# Designing a minibinder against GlbO

The target was the group 2 truncated hemoglobin GlbO from Actinomycetota.

Target sequence: MSASQPVPAPESRSFYDEVGGADTFARLTHTFYSEVAKDEILRPLYPEEDLGPAERRLRMFLEQYWGGPRTYSEERGHPRLRMRHHPYKIGPIERDAWLRCMHTAIAEIDSQTLDDEHRRALTDYMEMAAQSMVNSPF

Starting binder sequence: SFLAFFSEDMNLPEVLFMFPGLLMGLDPDDEEEEEEAIEEFREFMRENGIDDEETERFVRNARRARRAKFQ

Computed backbone of the complex, before any changes:
Amino acid sequence: MSASQPVPAPESRSFYDEVGGADTFARLTHTFYSEVAKDEILRPLYPEEDLGPAERRLRMFLEQYWGGPRTYSEERGHPRLRMRHHPYKIGPIERDAWLRCMHTAIAEIDSQTLDDEHRRALTDYMEMAAQSMVNSPF
Amino acid sequence: SFLAFFSEDMNLPEVLFMFPGLLMGLDPDDEEEEEEAIEEFREFMRENGIDDEETERFVRNARRARRAKFQ
């Protein structure tokens, strides 16, 4: 008979650790922004020529959200007063384009790295967050 | 006691995507931090020319998502 373990096990690993940590989030966000760079609907929403900084911010944010390093909170700069013009409305068309890019990025990760349960949780979060981007539901 | 929740380099789609997750990731017992994040979001939206009514719709949706997480 196998030995029993009468005391609780240590706390489980975070979602971040369970899906392969930094490497997985680096792959996810790189694929996502590679898709954004060629997307006719999303690319104009990013005025800068280099999407690398946006990719890094998204990666740090997701790492922190899913239980990884708190780099996003530690490295954000201080606000500056700056008038920005945003000629674009973000509506269902832009949300759907965003999700298309993110679904491609999630699908690119192999099933040994991102099993069905974790893939579903990640996808559900992305769909909720993208839906919250719509400021005019029509 | 807090670093900025959004940097000056962020684009509108980045801020709109991240805002609900930022609130959901805050300590549920720290109402002061929640209000600070919301006020910083309001400042960002004003700087980008988005009116208060539109901004408050985003704030209400984010608070609802946070409440649902911690119920």
């Amino acid at each position: 008979m196998s030995a029993s373990q009468p005391v609780p096990a240590p706390e489980s690993r975070s979602f971040y650790d369970e899906v392969g940590g930094a490497d997985t989030f680096a792959r996810l966000t790189h694929t996502f922004y590679s898709e954004v760079a060629k997307d006719e609907i999303l690319r104009p929403l990013y005025p800068e020529e280099d999407l690398g900084p946006a990719e890094r911010r998204l990666r740090m944010f997701l790492e922190q959200y899913w239980g990884g390093p708190r780099t996003y909170s530690e490295e954000r700069g201080h606000p500056r007063l700056r008038m920005r013009h945003h000629p674009y409305k973000i509506g269902p068309i832009e949300r759907d384009a965003w999700l298309r890019c993110m679904h491609t990025a999630i699908a690119e990760i192999d099933s040994q790295t991102l099993d069905d349960e974790h893939r579903r949780a990640l996808t559900d979060y992305m769909e909720m967050a993208a839906q919250s981007m719509v400021n005019s539901p029509f | 006691s807090f670093l900025a929740f959004f940097s000056e380099d962020m684009n509108l789609p980045e801020v709109l995507f991240m805002f609900p997750g930022l609130l959901m990731g805050l300590d549920p017992d720290d109402e002061e931090e929640e209000e600070e994040a919301i006020e910083e979001f309001r400042e960002f939206m004003r700087e980008n020319g988005i009116d208060d009514e539109e901004t408050e719709r985003f704030v209400r949706n984010a608070r609802r998502a946070r409440r649902a997480k911690f119920q």

All structures and binding outcomes here were predicted by computation, and none was measured.

## 1. Binder positions 8 and 22

The first candidate changed E to A at position 8 and L to E at position 22, and it ranked worse than the starting design. In a binder loop, E8 had formed a salt bridge with target R80 and a backbone hydrogen bond to target R84. Alanine lost both and lay against target L81 and R82 as the pose shifted. In helix 1, E22 kept leucine's contacts with target F61 and Y72 and added a hydrogen bond to Y72. Either the lost salt bridge or a charge beside aromatic rings could have been costly. The starting design remained the incumbent.

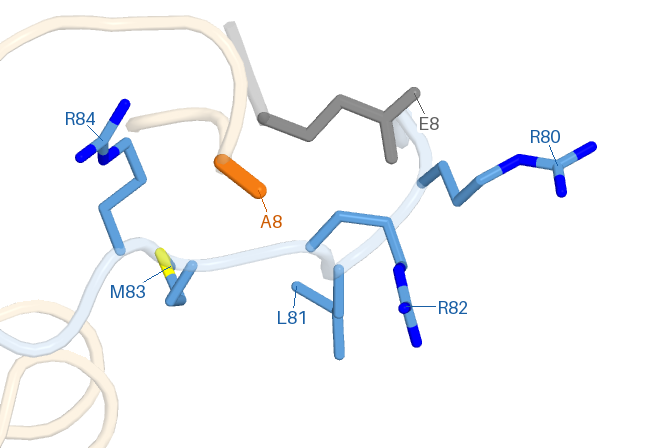
E to A at binder position 8 near target R80, L81, R82 and R84, with the old side chain gray, the new one orange and target residues blue. Dashes in these pictures mark polar contacts in a single prediction; a bond that most other predictions lack is treated as absent in the text.

## 2. Binder positions 18 and 54

With M to F at position 18 and E to F at position 54, predicted binding was greatly reduced. M18 in helix 1 had rested against target R57, L58, F61 and Y72, while E54 in helix 3 only grazed target N135. The candidate could not be placed reliably on the target. A rigid ring may have fitted poorly where flexible methionine had been, but neither change was tested alone.

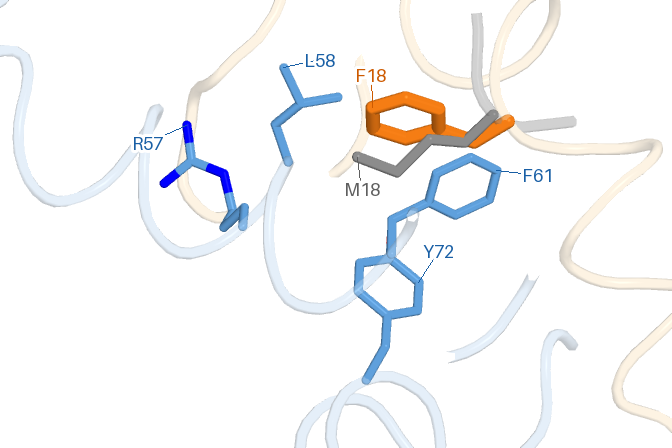
M to F at binder position 18, with target R57, L58, F61 and Y72.

## 3. Binder positions 40 and 50

Changing E to V at position 40 and I to Q at position 50 weakened the modelled interaction. Position 40, in helix 2, had no consistent target contact before or after. Loop residue Q50 gained a hydrogen bond to the backbone of target Y88, and several peripheral contacts were exchanged, with binder R57 replacing F58 against target N135. These contacts did not clearly explain the decline.

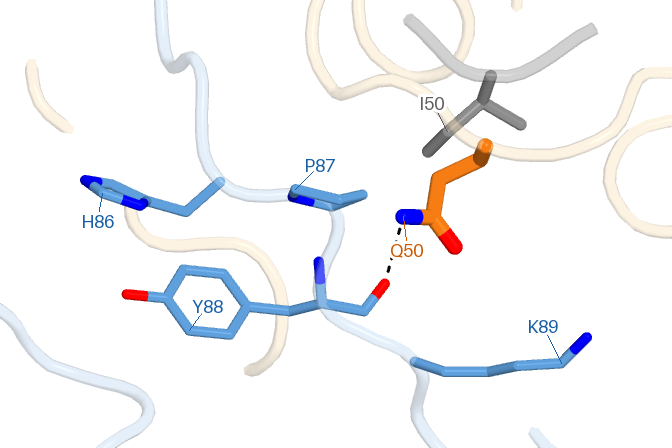
I to Q at binder position 50, with target H86, P87, Y88 and K89.

## 4. Binder position 6

A single change, F to L at position 6, was predicted to be very harmful. This loop phenylalanine had only brushed target Y72, and leucine made no lasting contact. Nearby, binder F5 lost its backbone hydrogen bond to Y72 and its packing against target R76, leaning on Y72 instead, while binder L22 lost contact with Y72. F6 may therefore have mattered by holding its neighbours in place.

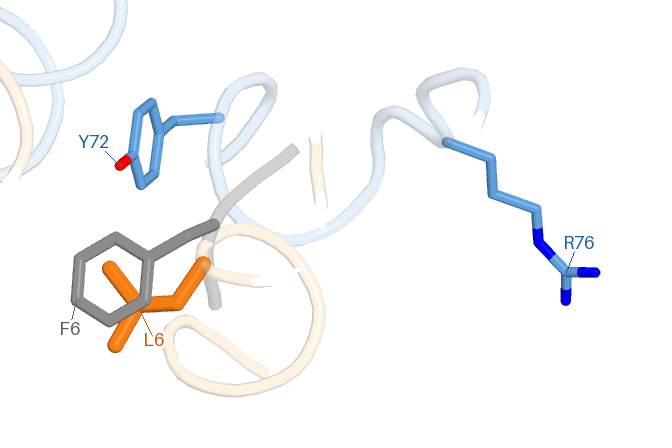
F to L at binder position 6, with target Y72 and R76.

## 5. Binder position 21

The candidate with G to Y at position 21 ranked far worse. Glycine in helix 1 had made only glancing contact with target F61, Y65 and Y125. Tyrosine packed against target F61, Y125 and A129, but binder F17 lost target L62, and binder M18 lost target R57 and L58. The large ring may have wedged the helix out of its seat.

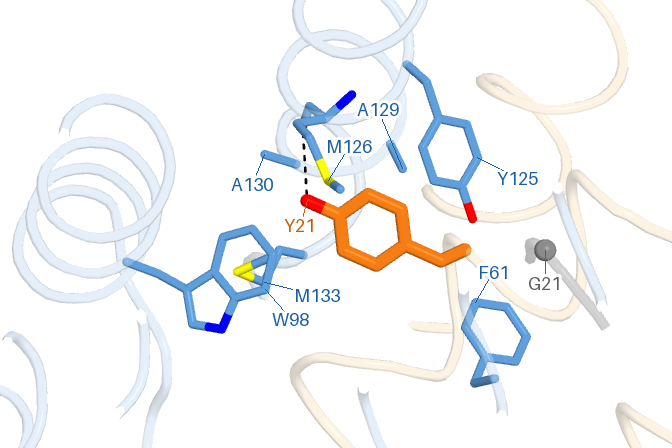
G to Y at binder position 21, with target residues including F61, Y125 and A129.

## 6. Binder position 17

Changing F to H at position 17 improved predicted binding. From helix 1, phenylalanine had reached into a hydrophobic pocket formed by target L58, F61, L62, W98, Y125, M126, A129 and M133. Histidine touched only W98, A129 and M133, and binder M18 lost target R57 and Y72. In exchange, binder L16 gained a backbone hydrogen bond to target S132, and binder P20 settled against target M128 and S132.

The smaller, more polar ring may have let the helix sit better along that side of the pocket, despite touching less itself. This candidate became the incumbent.

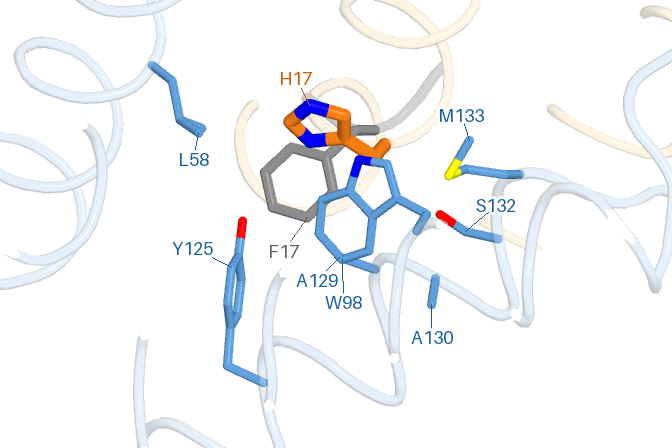
F to H at binder position 17, with target residues including W98, A129, S132 and M133.

## 7. Binder positions 8 and 17

Together, E to S at position 8 and H to L at position 17 made the modelled interaction much weaker. Serine still touched target R80 but could not form the salt bridge. Leucine kept only target W98, losing A129 and M133, and the backbone hydrogen bonds from binder A4 to target G77 and from binder L16 to target S132 disappeared. Both sites lost interactions, so the cost could not be assigned to either. E8 and H17 stayed.

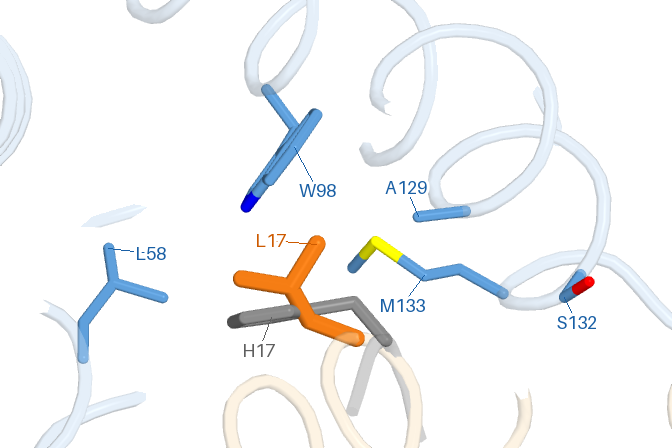
H to L at binder position 17, with target residues including W98, A129 and M133.

## 8. Binder positions 5 and 65

This candidate carried F to Q at position 5 and A to F at position 65, and it ranked far worse than the incumbent. Binder F5 had lain against target R76 and made a backbone hydrogen bond to target Y72, while A65 in helix 3 had no regular partner. No dependable binding arrangement emerged. Removing the loop's aromatic ring and adding bulk to helix 3 were both possible causes.

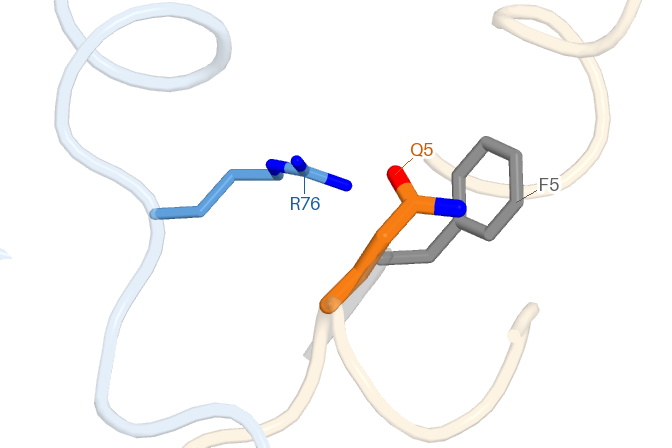
F to Q at binder position 5, with target R76.

## 9. Binder positions 9 and 10

D to Y at position 9, paired with M to Q at position 10, sharply reduced predicted binding. Both original loop residues had engaged target R57, D9 through a backbone hydrogen bond and M10 through packing. The new complex was too uncertain for its contacts to be read. Losing a negative charge and a nonpolar side chain beside that arginine may have unsettled the loop.

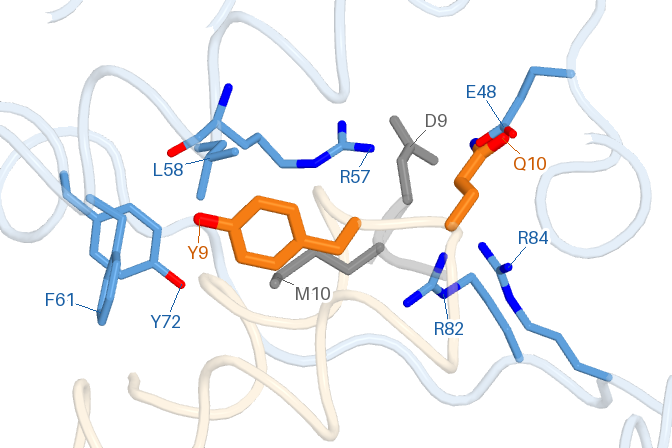
D to Y at binder position 9 and M to Q at position 10, overlaid on the earlier design's pose, with target residues including E48, R57 and R84.

## 10. Binder positions 17 and 69

H to F at position 17 and K to R at position 69 were predicted to be harmful as a pair. Position 69 in helix 3 only skimmed target Y65 with either side chain. Phenylalanine regained its broad pocket contacts, but binder L16 lost its hydrogen bond to target S132, and binder P20 left target M128 and S132. This mirrored candidate 6, pointing to position 17 as the likely cause.

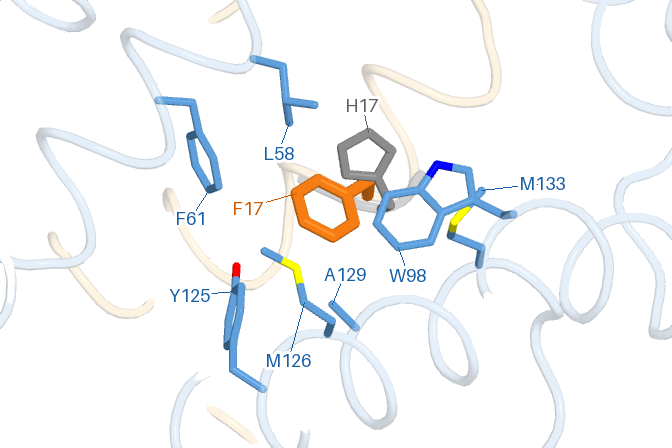
H to F at binder position 17, with target residues including L58, F61, W98 and M133.

## 11. Binder position 17

With H to Y at position 17 alone, the candidate ranked far worse. Tyrosine kept target W98, A129 and M133 and added L58, while binder L22 lost target F61 and binder E47 lost target R82. Binder M18 returned to target R57 and Y72, as it had in the candidates with leucine or phenylalanine at position 17. The pattern suggested that a compact polar ring seated the helix more favorably than these alternatives. H17 was retained.

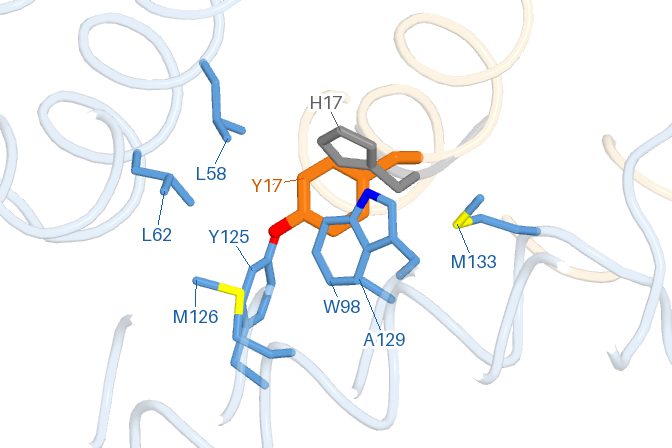
H to Y at binder position 17, with target residues including L58, W98, A129 and M133.

## 12. Binder positions 12 and 16

After L to F at position 12 and L to E at position 16, the modelled interaction became far weaker. Both helix 1 leucines had touched target I90, and L16 had also met target M133 and hydrogen-bonded through its backbone to target S132. The prediction gave no trustworthy placement. A charge on this nonpolar patch was a plausible liability, though crowding by phenylalanine could also have contributed.

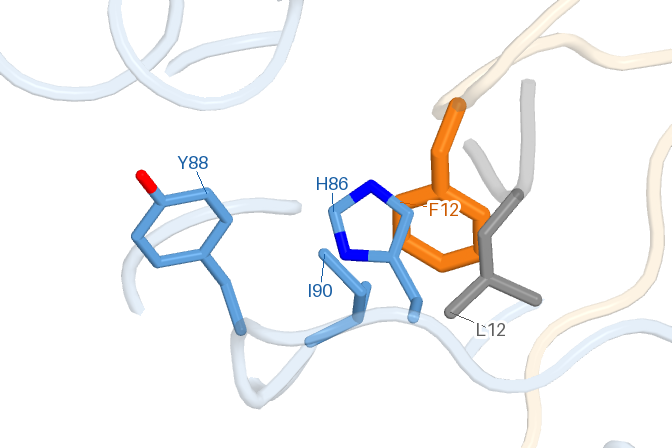
L to F at binder position 12, with target H86, Y88 and I90.

## 13. Binder positions 58 and 61

Changing F to Y at position 58 and N to V at position 61 reduced predicted binding. In helix 3, tyrosine kept target M133, V134 and N135, reached S132, and formed a hydrogen bond to the M133 backbone. The earlier backbone hydrogen bond to N135 was gone. Valine also met target S132, while binder P13 lost target L45. The local gains may have come at the expense of the fit of helix 1.

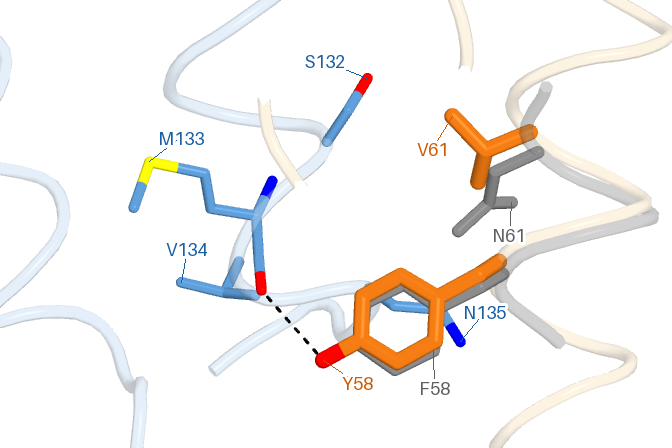
F to Y at binder position 58 and N to V at position 61, with target S132, M133, V134 and N135.

## 14. Binder positions 48 and 58

N to E at position 48 with F to N at position 58 left predicted binding essentially unchanged. In helix 2, N48 had scarcely reached target R84 and P87, whereas glutamate formed a salt bridge with target R82. N58 gave up phenylalanine's packing and backbone hydrogen bond, keeping only faint contact with target S132 and N135. A gain may have offset a loss, or both may have mattered little. Neither change was kept.

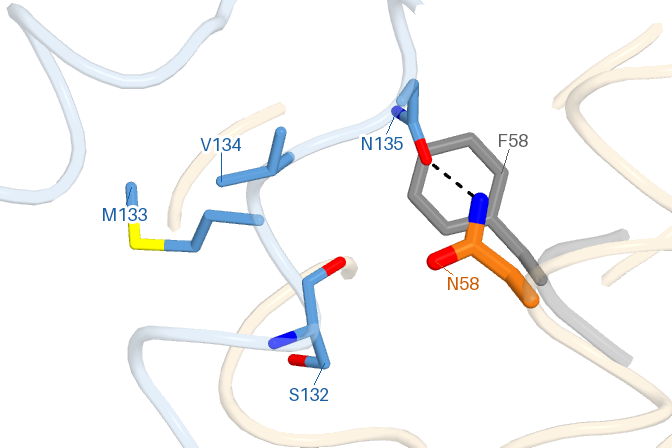
F to N at binder position 58, with target S132, M133, V134 and N135.

## 15. Binder positions 13 and 65

With P to M at position 13 and A to L at position 65, the modelled interaction grew stronger. In helix 1, methionine retained proline's contacts with target L45, Y46 and I90 and extended to W98 and M133. In helix 3, leucine reached target M128, where alanine had made no stable contact. Binder N61 gained a hydrogen bond to target S132, while those from binder N11 to target E48 and from binder L16 to target S132 were lost.

Both longer side chains plausibly covered more nonpolar surface, though their contributions were not separated. Both were carried forward in the new incumbent.

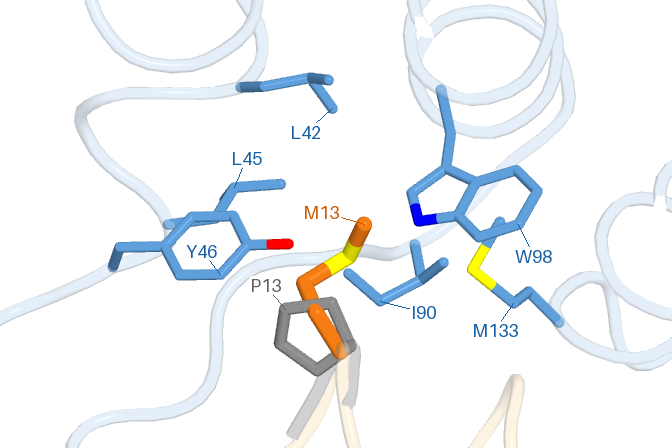
P to M at binder position 13, with target residues including L45, Y46, I90, W98 and M133.

## 16. Binder positions 9 and 54

The combination of D to G at position 9 and E to I at position 54 was predicted to be severely harmful. Binder D9 had lightly touched target E48, R57 and R82, and binder E54 had made a backbone hydrogen bond to target N135. The candidate's position on the target was unresolved. Glycine may have loosened the loop, and removing acidic residues may have lessened attraction to this arginine-rich site.

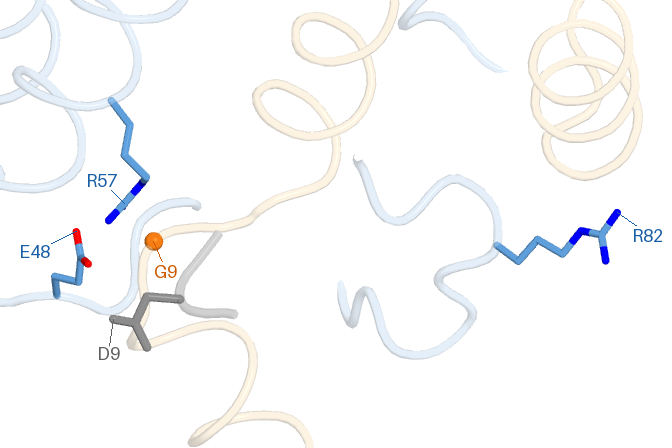
D to G at binder position 9, with target E48, R57 and R82.

## 17. Binder position 62

The candidate with A to V at position 62 ranked far worse. Alanine in helix 3 had no persistent target contact, and valine only grazed target S132. Yet in helix 1, L16 lost target M133, H17 lost target A129 and P20 lost target M128. Binder N11 and M18 regained target E48 and R57, respectively. The branched side chain may have disturbed how the binder's helices packed together. A62 stayed.

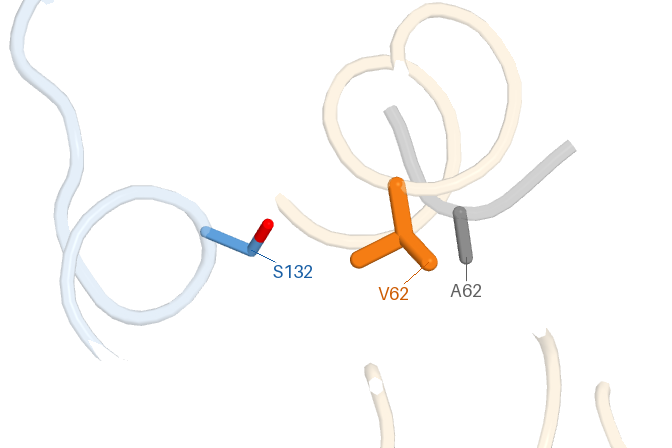
A to V at binder position 62, with target S132.

## The resulting design

Candidate 15 was the best overall, carrying P to M at position 13, F to H at position 17 and A to L at position 65. It ranked far better than the starting design, and its interface was predicted with confidence.

Final binder sequence: SFLAFFSEDMNLMEVLHMFPGLLMGLDPDDEEEEEEAIEEFREFMRENGIDDEETERFVRNARRLRRAKFQ

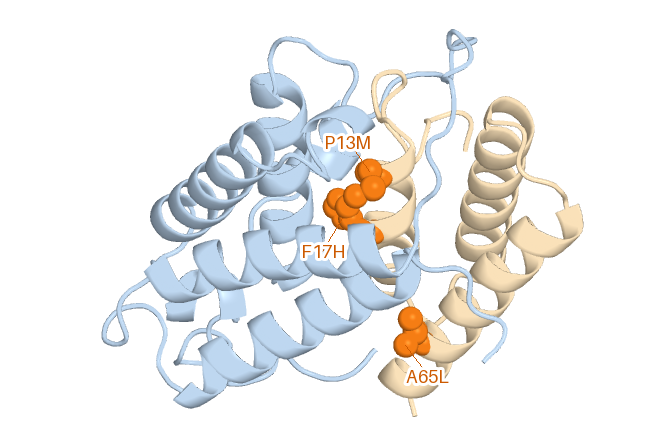
The whole final complex, with the target pale blue, the binder pale orange and side chains that differ from the start as orange spheres.

## What the predictions favored

The favored interface centred on binder helix 1. At position 17, histidine against target W98, A129 and M133 was preferred to phenylalanine or tyrosine, although both touched more of the pocket. Nonpolar side chains surrounded it: M13 and L16 faced target I90 and M133, M18 and L22 faced target F61, and P20, M24 and helix 3's L65 covered target M128. The longer side chains at positions 13 and 65 were supported as a pair.

Around this core, binder E8 and E14 formed salt bridges with target R80 and R57, binder F5 lay against target R76, and binder N61 hydrogen-bonded to target S132, though none was tested alone. Binder F58 could give way to asparagine when glutamate was added at position 48.

The predictions argued most directly against added bulk at binder G21 and A62 and against replacing the ring of F6 with leucine, even though these residues hardly touched the target. Paired changes also cautioned against charges at binder positions 16 and 22 and against removing the acidic side chains at positions 8, 9 and 54.